# Mutational notes on a nanobody against the Fur-regulated basic protein FbpA

Target, Fur-regulated basic protein FbpA from Bacillales (possibly one domain of it): MGILYESVIQQKRNILIKRLAELKISKAQSGKSIHECDYEELKYELVLASFREIDSEAAENIWY

Starting nanobody (VHH): QVQLVETGGGLVQAGGSLRLSCAASGNVFSIDIAGWYRQAPGKQRELVAAIMDSGRTFYADSVQGRFTISRDNAKNAVYLQMNSLTPEDTAVYFCNALIFNVSYDADLYNYWGQGTQVTVSS

Here is the predicted structure of the unmutated complex.
């Protein structure tokens, strides 16, 4: 794993954190801050937010 | 640019099964999160099932145990096996793909198919 790979993963984490913050989600289901979650945990939280039918700008904007 | 095309919808009797397919084409290396949504007339669209690039799956409570989402990464395809169907499953089903772009203007991009009608008669 090189520096470029780690930079890509961190970039993906930052994007996911931004998306979750837009949905007003600051903590994972475990109570852990989203800033402390790894890439897989953040993807999991985004899926859960979609199941909770949280009206979000991201989901609504893409559809409409 | 990515296009999603759903197939496999149709009319089926209650208790029956259908398999939906979603093929992604265009400039796509891999799908990071895929899902199936559905929308019945007069209702909001709802997430039915999702699958992550790791293979982990998620299901709405209403379909748990009856529906199975799967994916074929080599074909960039996503499937929904729907068993024990009831009239309440009647809806337009949409394939959804979330794909990272990590180059210029990096973001998580969301793509939708046109939808395929599933009608379950009693």
């Amino acid at each position: 794993m090189g520096i470029l790979y780690e930079s890509v993963i961190q970039q993906k984490r930052n994007i996911l954190i931004k998306r979750l913050a837009e949905l007003k989600i600051s903590k994972a289901q475990s109570g852990k801050s989203i800033h402390e979650c790894d890439y897989e945990e953040l993807k999991y939280e985004l899926v859960l937010a979609s199941f909770r039918e949280i009206d979000s700008e991201a989901a609504e904007n893409i559809w409409y | 640019q990515v296009q999603l095309v759903e197939t496999g919808g149709g009319l089926v009797q209650a208790g029956g099964s259908l398999r939906l397919s979603c093929a992604a084409s265009g400039n796509v290396f891999s799908i990071d999160i895929a899902g199936w949504y559905r929308q019945a007339p007069g209702k909001q669209r709802e997430l039915v099932a999702a699958i992550m690039d790791s293979g982990r799956t998620f299901y709405a409570d209403s379909v748990q145990g009856r529906f199975t989402i799967s994916r074929d990464n080599a074909k960039n395809a996503v499937y929904l096996q729907m068993n024990s169907l009831t009239p309440e499953d009647t809806a337009v089903y949409f394939c959804n793909a979330l794909i990272f772009n990590v180059s210029y203007d990096a973001d998580l991009y969301n793509y939708w198919g046109q939808g395929t009608q599933v009608t379950v008669s009693s």

Binder residues are numbered sequentially along the chain, not by an antibody scheme. All structures and binding effects described here are computed from models, and none has been tested in the laboratory.

The site on FbpA is mostly helical. One stretch runs from Val8 to Leu16 and offers Lys12 and Ile15. Another, from Tyr39 to Phe51, presents Glu40, Lys43, Tyr44 and Val47. Trp63 lies near the C-terminus. The surface is therefore greasy in the middle, with charged residues among the nonpolar ones.

In the starting model, CDR1 of the binder places Asp32 in a salt bridge with target Lys12 and Ile33 against Lys43 and Val47. CDR2 covers the second stretch: Met52 lies on Glu40 and Lys43, Asp53 pairs with Lys43, and Phe58 rests on Tyr44, Val47 and Phe51. CDR3 reaches the first stretch through Phe100 and Leu108, while framework residues Leu47 and Ala60 meet Phe51. Each round below modifies the parent sequence, meaning the best-ranked design up to that point.

## 1. F100K

Phe100, in CDR3 of the binder, lies against target Lys12. The mutation replaces its aromatic ring with a long, positively charged chain.

Predicted affinity is far lower, and the parent sequence stays as it is. The model gives no reliable placement for Lys100, so its contacts cannot be read. A likely reason is repulsion between two positive charges, Lys100 and target Lys12.

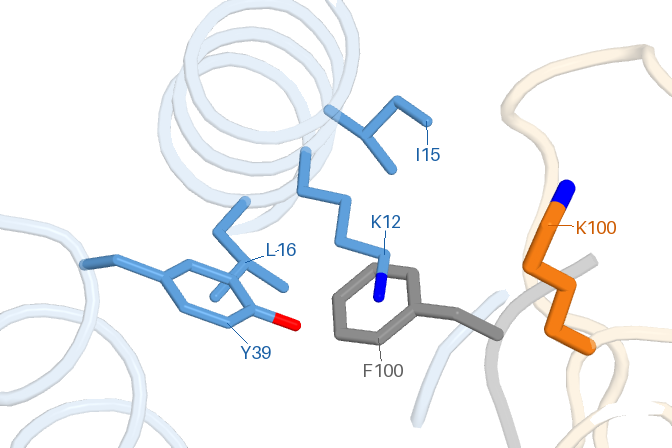
Close-up of F100K, with the old side chain in gray, the new one in orange and target residues Lys12, Ile15, Leu16 and Tyr39 in blue. Each close-up shows one of several predicted models, with close polar atoms joined by dashes; some don't hold up in repeat predictions, and the text doesn't count them.

## 2. L98N

Leu98 is a CDR3 residue at the edge of the interface, with only a light touch on target Leu46. Asparagine is similar in size but polar.

The mutation is not carried forward: predicted affinity is lower. Asn98 makes no lasting contact with the target. Losing a nonpolar side chain beside Leu46 probably contributes, although the original contact is too slight to account for the result with confidence.

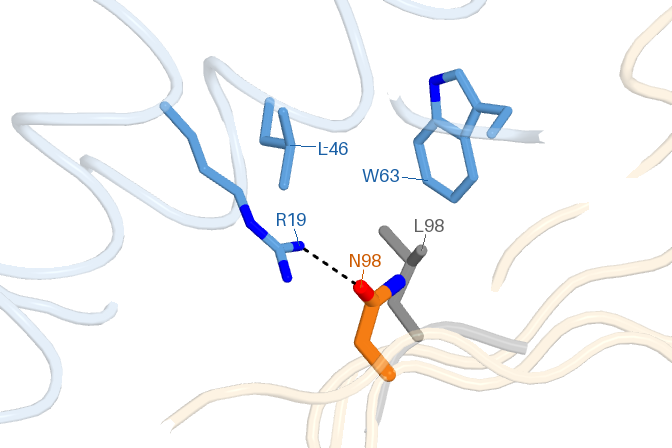
Close-up of L98N, with target residues Arg19, Leu46 and Trp63 drawn.

## 3. I33Y + F100Y

Two positions change to tyrosine. Ile33 in CDR1 sits on target Lys43 and Val47, and Phe100 in CDR3 sits on Lys12.

This pair also gives lower predicted affinity, so the parent sequence is kept. Tyr33 holds Val47 but gives up Lys43, whereas Tyr100 keeps Lys12 and adds Val8. Binder Tyr37 gains a hydrogen bond to Ser50, but Leu47 loses Ser50, Ala50 loses Val47 and Met52 loses Glu40. The larger side chain at 33 may disturb the neighboring CDR2 contacts, but the two mutations cannot be separated here.

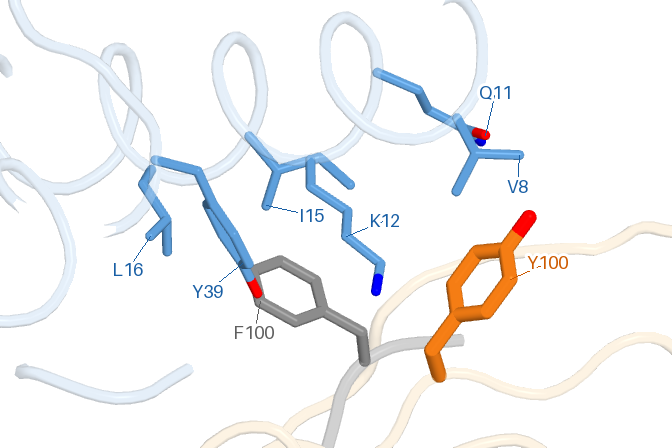
Close-up of F100Y, with target residues Val8, Gln11, Lys12, Ile15, Leu16 and Tyr39 drawn.

## 4. M52Y + F100W

Met52, in CDR2, lays a flexible nonpolar chain over target Glu40 and Lys43. Here it becomes tyrosine, while Phe100, next to Lys12, becomes the larger aromatic tryptophan.

With both in place, predicted affinity is far lower and the parent sequence is unchanged. Neither new side chain has a trustworthy modeled position. Added bulk may fit poorly, but nothing in the model tests that idea or shows which mutation matters more.

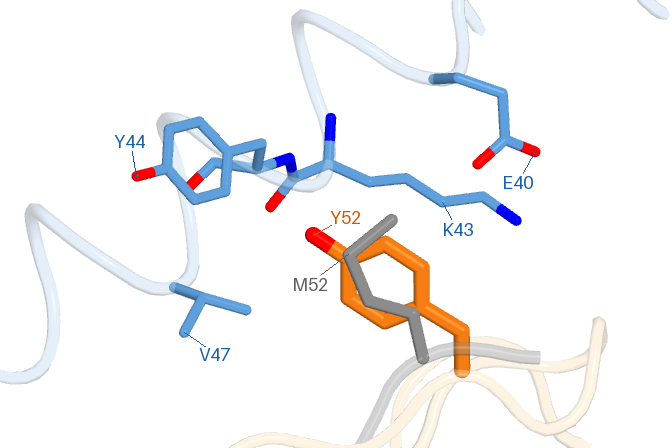
Close-up of M52Y, with target residues Glu40, Lys43, Tyr44 and Val47 drawn.

## 5. I33D + S54R

Ile33 again starts from its contacts with target Lys43 and Val47, and is now replaced by a negatively charged residue. Ser54, in CDR2, starts from a hydrogen bond to Glu40 and becomes a long, positively charged arginine.

The parent sequence survives this round too, since predicted affinity is far lower. The placement of both new residues is uncertain. A plausible cause is the charge of Asp33 beside nonpolar Val47, but the share due to S54R is unknown.

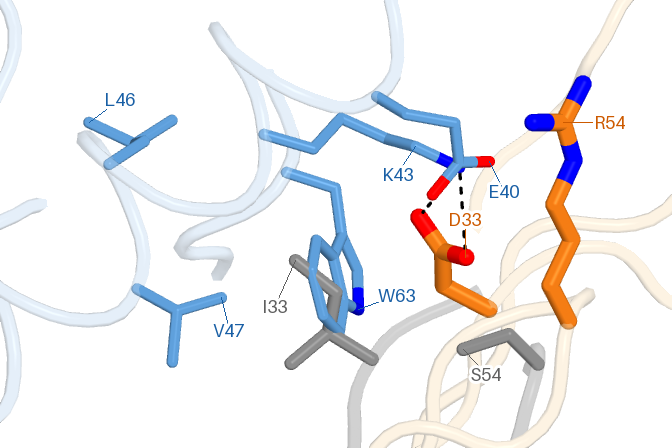
Close-up of I33D + S54R, with target residues Glu40, Lys43, Leu46, Val47 and Trp63 drawn.

## 6. L108Y

Leu108, in CDR3, rests on target Ile15, and its backbone hydrogen-bonds to Arg19. Tyrosine adds an aromatic ring and a hydroxyl group.

Predicted affinity is essentially unchanged, and the mutation is not adopted. Tyr108 keeps the backbone bond and reaches Lys12 and Leu16 as well as Ile15. Asp53 gains a hydrogen bond to Tyr39, while Met52 loses Glu40. The wider contact at 108 may be offset by that loss in CDR2.

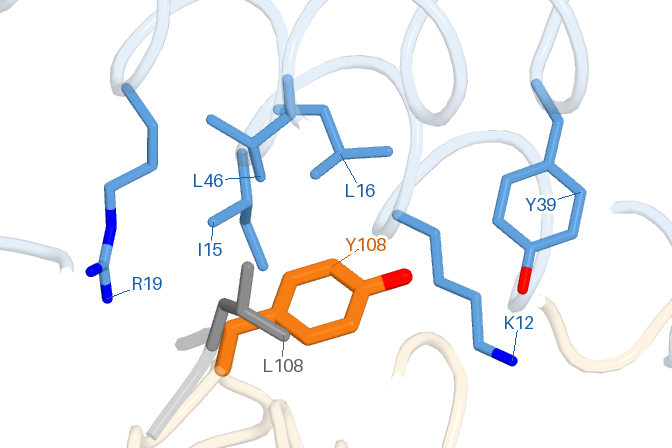
Close-up of L108Y, with target residues Lys12, Ile15, Leu16, Arg19, Tyr39 and Leu46 drawn.

## 7. D105S

Asp105 is in CDR3 but has no lasting contact with FbpA. Serine is smaller and removes the negative charge.

Predicted affinity is higher, so D105S enters the parent sequence. Ser105 does not touch the target either, and the only listed change is that Ala50 loses its contact with Val47. The contacts therefore do not explain the gain; an effect on the CDR3 loop itself is possible but not shown.

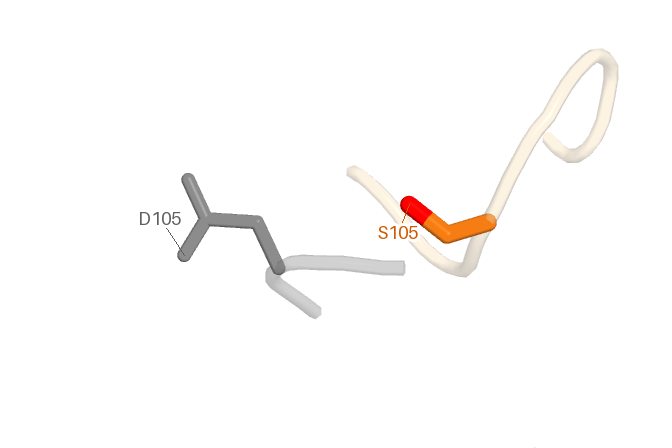
Close-up of D105S, with the old binder laid onto the new pose and no target residue close enough to be drawn.

## 8. M52S + L98G

In the new parent sequence, Met52 still covers target Glu40 and Lys43, and Leu98 lightly meets Leu16, Arg19 and Tyr39. The round shortens the first to serine and strips the second to glycine.

The outcome is a far lower predicted affinity, and neither mutation is kept. No dependable pose is available for either residue. Both replacements remove nonpolar side-chain surface, which probably weakens the contact, though their separate effects remain unknown.

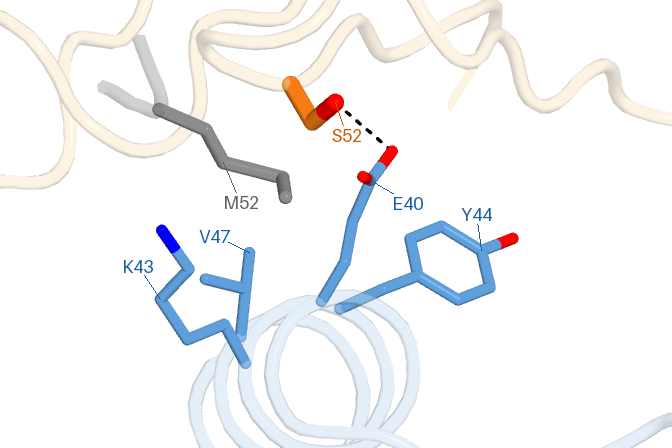
Close-up of M52S, with target residues Glu40, Lys43, Tyr44 and Val47 drawn.

## 9. A50I + M52V

Both mutations fall in CDR2. Ala50 has slight contact with target Val47 and Phe51, and isoleucine enlarges it. Met52 lies on Glu40 and Lys43, and valine shortens it.

Predicted affinity is lower, leaving the parent sequence in place. Ile50 does settle firmly on Val47 and Phe51, and Leu47 gains Ile54. Val52, however, loses Glu40 and Lys43 and only grazes Val47. Elsewhere, Ile33 loses Val47, Leu108 loses Leu16 and Asn110 loses a hydrogen bond to Arg19. The shorter chain at 52 probably cannot replace methionine's reach, and the larger residue at 50 does not make up for it.

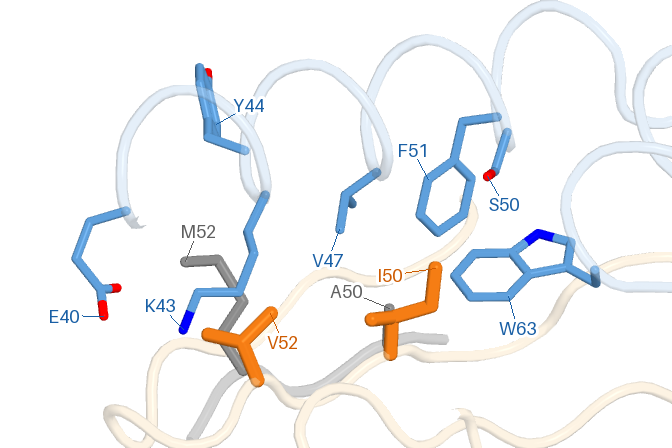
Close-up of A50I + M52V, with target residues Glu40, Lys43, Tyr44, Val47, Ser50, Phe51 and Trp63 drawn.

## 10. I33T + N110E

Ile33 contacts target Lys43 and Val47; threonine is more polar. Asn110, near the end of CDR3, hydrogen-bonds to Arg19 and lies against Trp63; glutamate is longer and negatively charged.

Together they make predicted affinity far lower, so the parent sequence does not change. The model cannot place either new residue confidently. Thr33 offers less nonpolar surface to Val47, a likely but unisolated contribution. Glu110 could in principle attract Arg19, yet no such benefit appears.

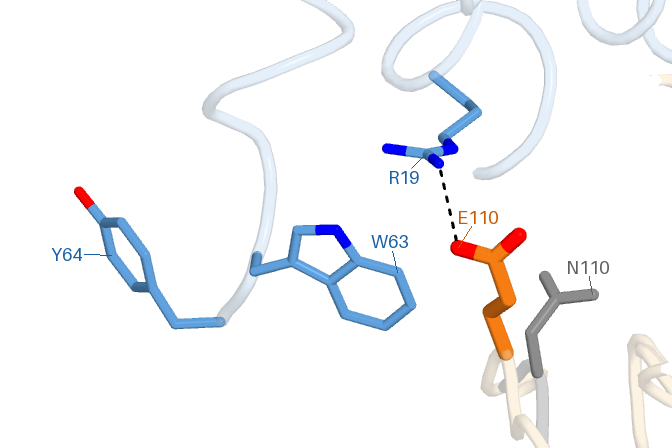
Close-up of N110E, with target residues Arg19, Trp63 and Tyr64 drawn.

## 11. D32V

Asp32, in CDR1, forms a salt bridge with target Lys12 and both hydrogen-bonds to and lies against Tyr39. Valine is nonpolar and uncharged.

This single mutation leaves predicted affinity far lower, and Asp32 is retained. The position of Val32 is not reliable in the model. The probable reason is simple: valine can form neither the salt bridge nor a side-chain hydrogen bond.

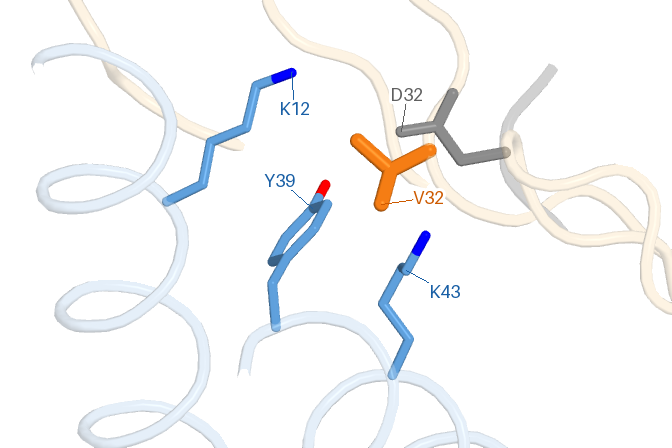
Close-up of D32V, with target residues Lys12, Tyr39 and Lys43 drawn.

## 12. F58L + F100S

Phe58, in CDR2, contacts target Tyr44, Val47 and Phe51, and leucine is a smaller nonpolar substitute. Phe100, in CDR3, contacts Val8 and Lys12, and serine is small and polar.

Predicted affinity is higher, and both mutations join the parent sequence. Leu58 keeps all three contacts and adds Leu48, while Ser100 hydrogen-bonds to Lys12. Ala50 regains Val47, but Leu108 loses Ile15, Leu16 and Tyr39. Leucine seems to suit the nonpolar patch and serine the charged lysine, but the gain belongs to the pair.

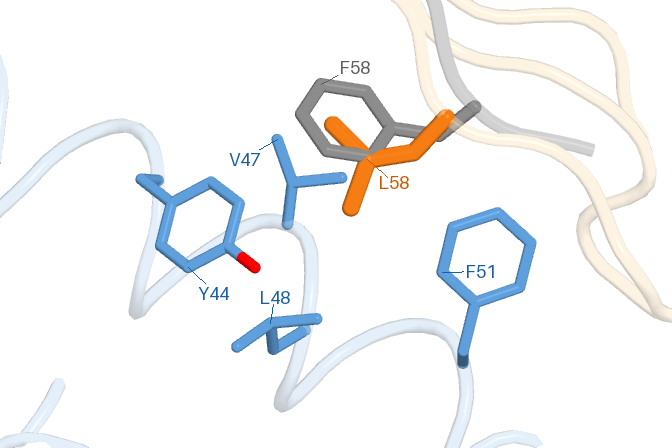
Close-up of F58L, with target residues Tyr44, Val47, Leu48 and Phe51 drawn.

## 13. A106G

Ala106, in CDR3, rests on target Gln11. Glycine removes its methyl group.

Predicted affinity is higher again, and A106G is carried forward. The backbone of Gly106 now hydrogen-bonds to Gln11, Asp107 also hydrogen-bonds to Gln11, and Leu108 regains Tyr39. In exchange, Ser100 loses its bond to Lys12 and framework Gln44 loses Asp55. The smaller residue probably lets the loop's backbone approach polar Gln11.

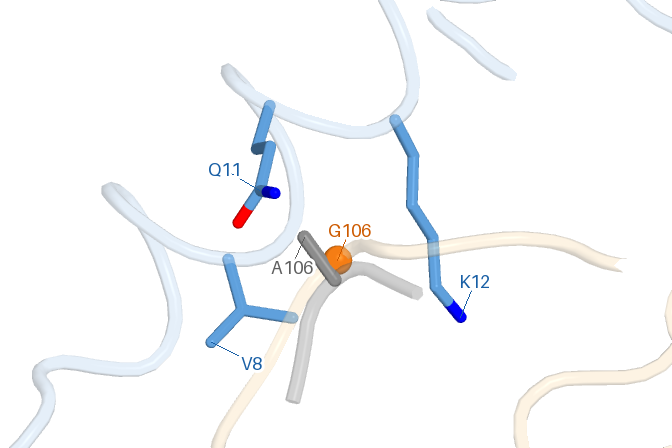
Close-up of A106G, with target residues Val8, Gln11 and Lys12 drawn.

## 14. D32V + M52W

Asp32 keeps its salt bridge with target Lys12 and its contacts with Tyr39. Met52 now covers Lys43, Tyr44 and Val47. The round introduces valine at 32 and bulky, aromatic tryptophan at 52.

Once more predicted affinity is far lower, and the parent sequence stands. Trp52 retains all of methionine's contacts and adds a hydrogen bond to the backbone of Lys43. Val32 touches only Lys43, and Leu58 loses Val47 and Leu48. Loss of the charged pairing at 32 is the likelier cause, in line with D32V alone, though a cost from Trp52 cannot be excluded.

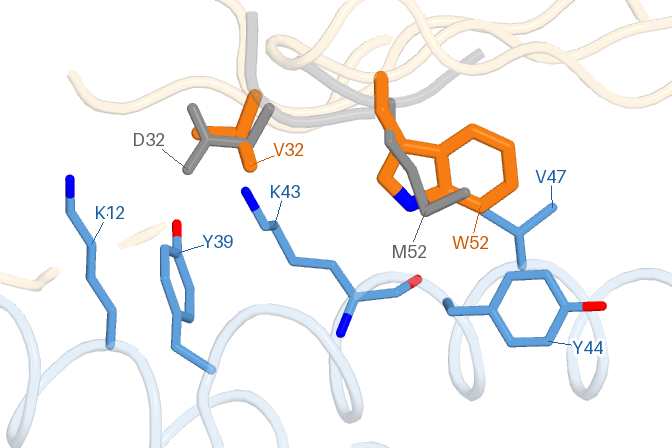
Close-up of D32V + M52W, with target residues Lys12, Tyr39, Lys43, Tyr44 and Val47 drawn.

## 15. I33M

In the current parent sequence, Ile33 touches target Lys43, Val47 and Trp63. Methionine is also nonpolar, but longer and more flexible.

Predicted affinity is lower, so isoleucine remains. Met33 keeps every one of those contacts and adds Leu46, and Ser54 gains a hydrogen bond to Glu40; Met52 loses Val47. These contacts do not readily explain the decline.

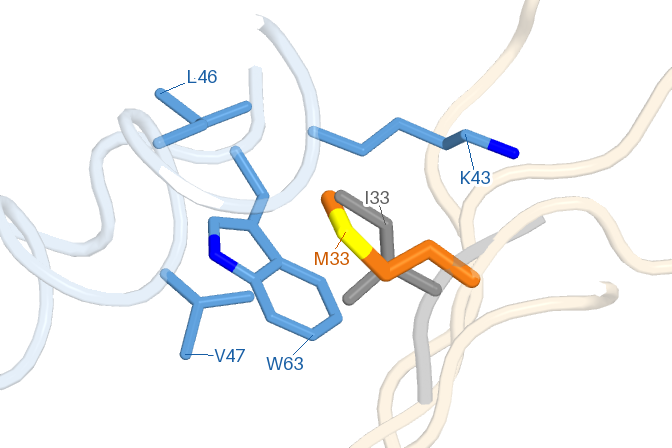
Close-up of I33M, with target residues Lys43, Leu46, Val47 and Trp63 drawn.

## 16. I33W + L108F

Ile33 has the same three target neighbors, and Leu108 lies on Lys12 and Tyr39. Both are replaced by larger aromatic residues.

The pair is rejected, with predicted affinity far lower. Trp33 keeps Val47 and Trp63 but loses Lys43. Phe108 keeps its contacts and adds Ile15 and Leu16, and new hydrogen bonds form from the backbone of Asp32 to Lys43 and from Ser54 to Glu40. The size of the drop is not explained by these mostly favorable changes. Bulk at 33 may carry a cost, but the pair does not isolate it.

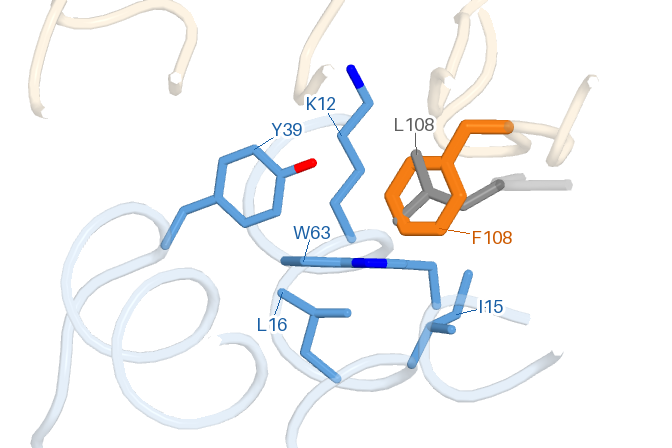
Close-up of L108F, with target residues Lys12, Ile15, Leu16, Tyr39 and Trp63 drawn.

## 17. G106R

Gly106 hydrogen-bonds to target Gln11 through its backbone. Arginine brings a long, positively charged side chain to the same place.

Predicted affinity is lower, and glycine is retained. Arg106 lies on Val8 and Gln11, but the backbone bond disappears, as does Asp107's bond to Gln11. Ser54 gains Glu40 and Ser100 recovers Lys12, without rescuing the design. The large side chain probably keeps the loop from its close approach to Gln11.

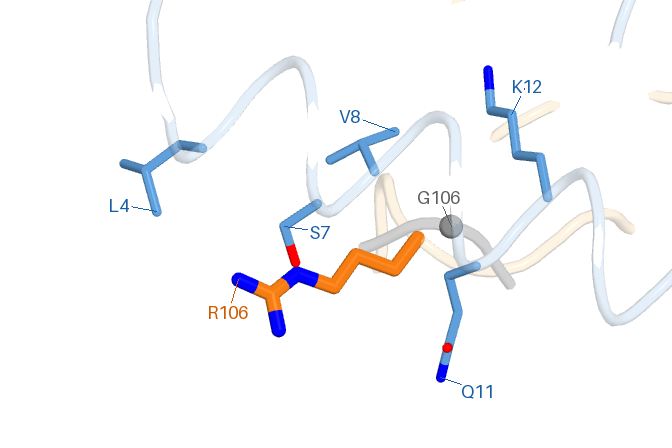
Close-up of G106R, with target residues Leu4, Ser7, Val8, Gln11 and Lys12 drawn.

## The final design and what the site favors

The best-ranked design combines D105S, F58L, F100S and A106G. Its predicted affinity is far higher than that of the starting nanobody, and its modeled interface is confident.

Final nanobody: QVQLVETGGGLVQAGGSLRLSCAASGNVFSIDIAGWYRQAPGKQRELVAAIMDSGRTLYADSVQGRFTISRDNAKNAVYLQMNSLTPEDTAVYFCNALISNVSYSGDLYNYWGQGTQVTVSS

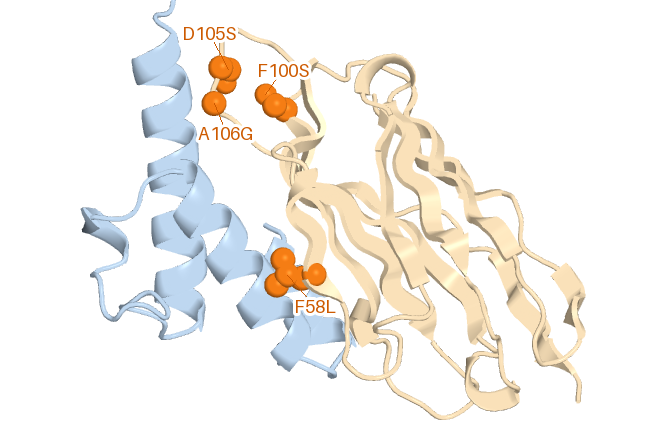
The whole final complex, with the target in pale blue, the binder in pale orange and the side chains that differ from the start as orange spheres.

The predictions favor a binder that matches both characters of this surface. Position 32 has the clearest requirement: an acidic side chain facing target Lys12 and Tyr39, since valine fails alone and in combination. Position 33 favors isoleucine against Lys43, Val47 and Trp63. Methionine alone is worse, and every pair containing a polar, charged or aromatic replacement there also falls, though those pairs do not isolate its effect.

In CDR2, Met52 is best left alone on present evidence; tyrosine, serine, valine and tryptophan all appear in losing pairs. Leucine at 58 suits the patch formed by Tyr44, Val47, Leu48 and Phe51, but its benefit was seen only together with F100S. At 100, lysine beside target Lys12 is to be avoided, whereas serine is acceptable in that same successful pair.

The rest of CDR3 rewards restraint. Glycine at 106 favors backbone contact with Gln11, and arginine there is worse. Leucine at 98 is preferred to asparagine. Position 108 tolerates tyrosine without gain. Serine at 105 helps for reasons the contacts do not reveal, a reminder that a residue away from the target can still matter. More contacts alone do not guarantee a better prediction: several losing designs gain them.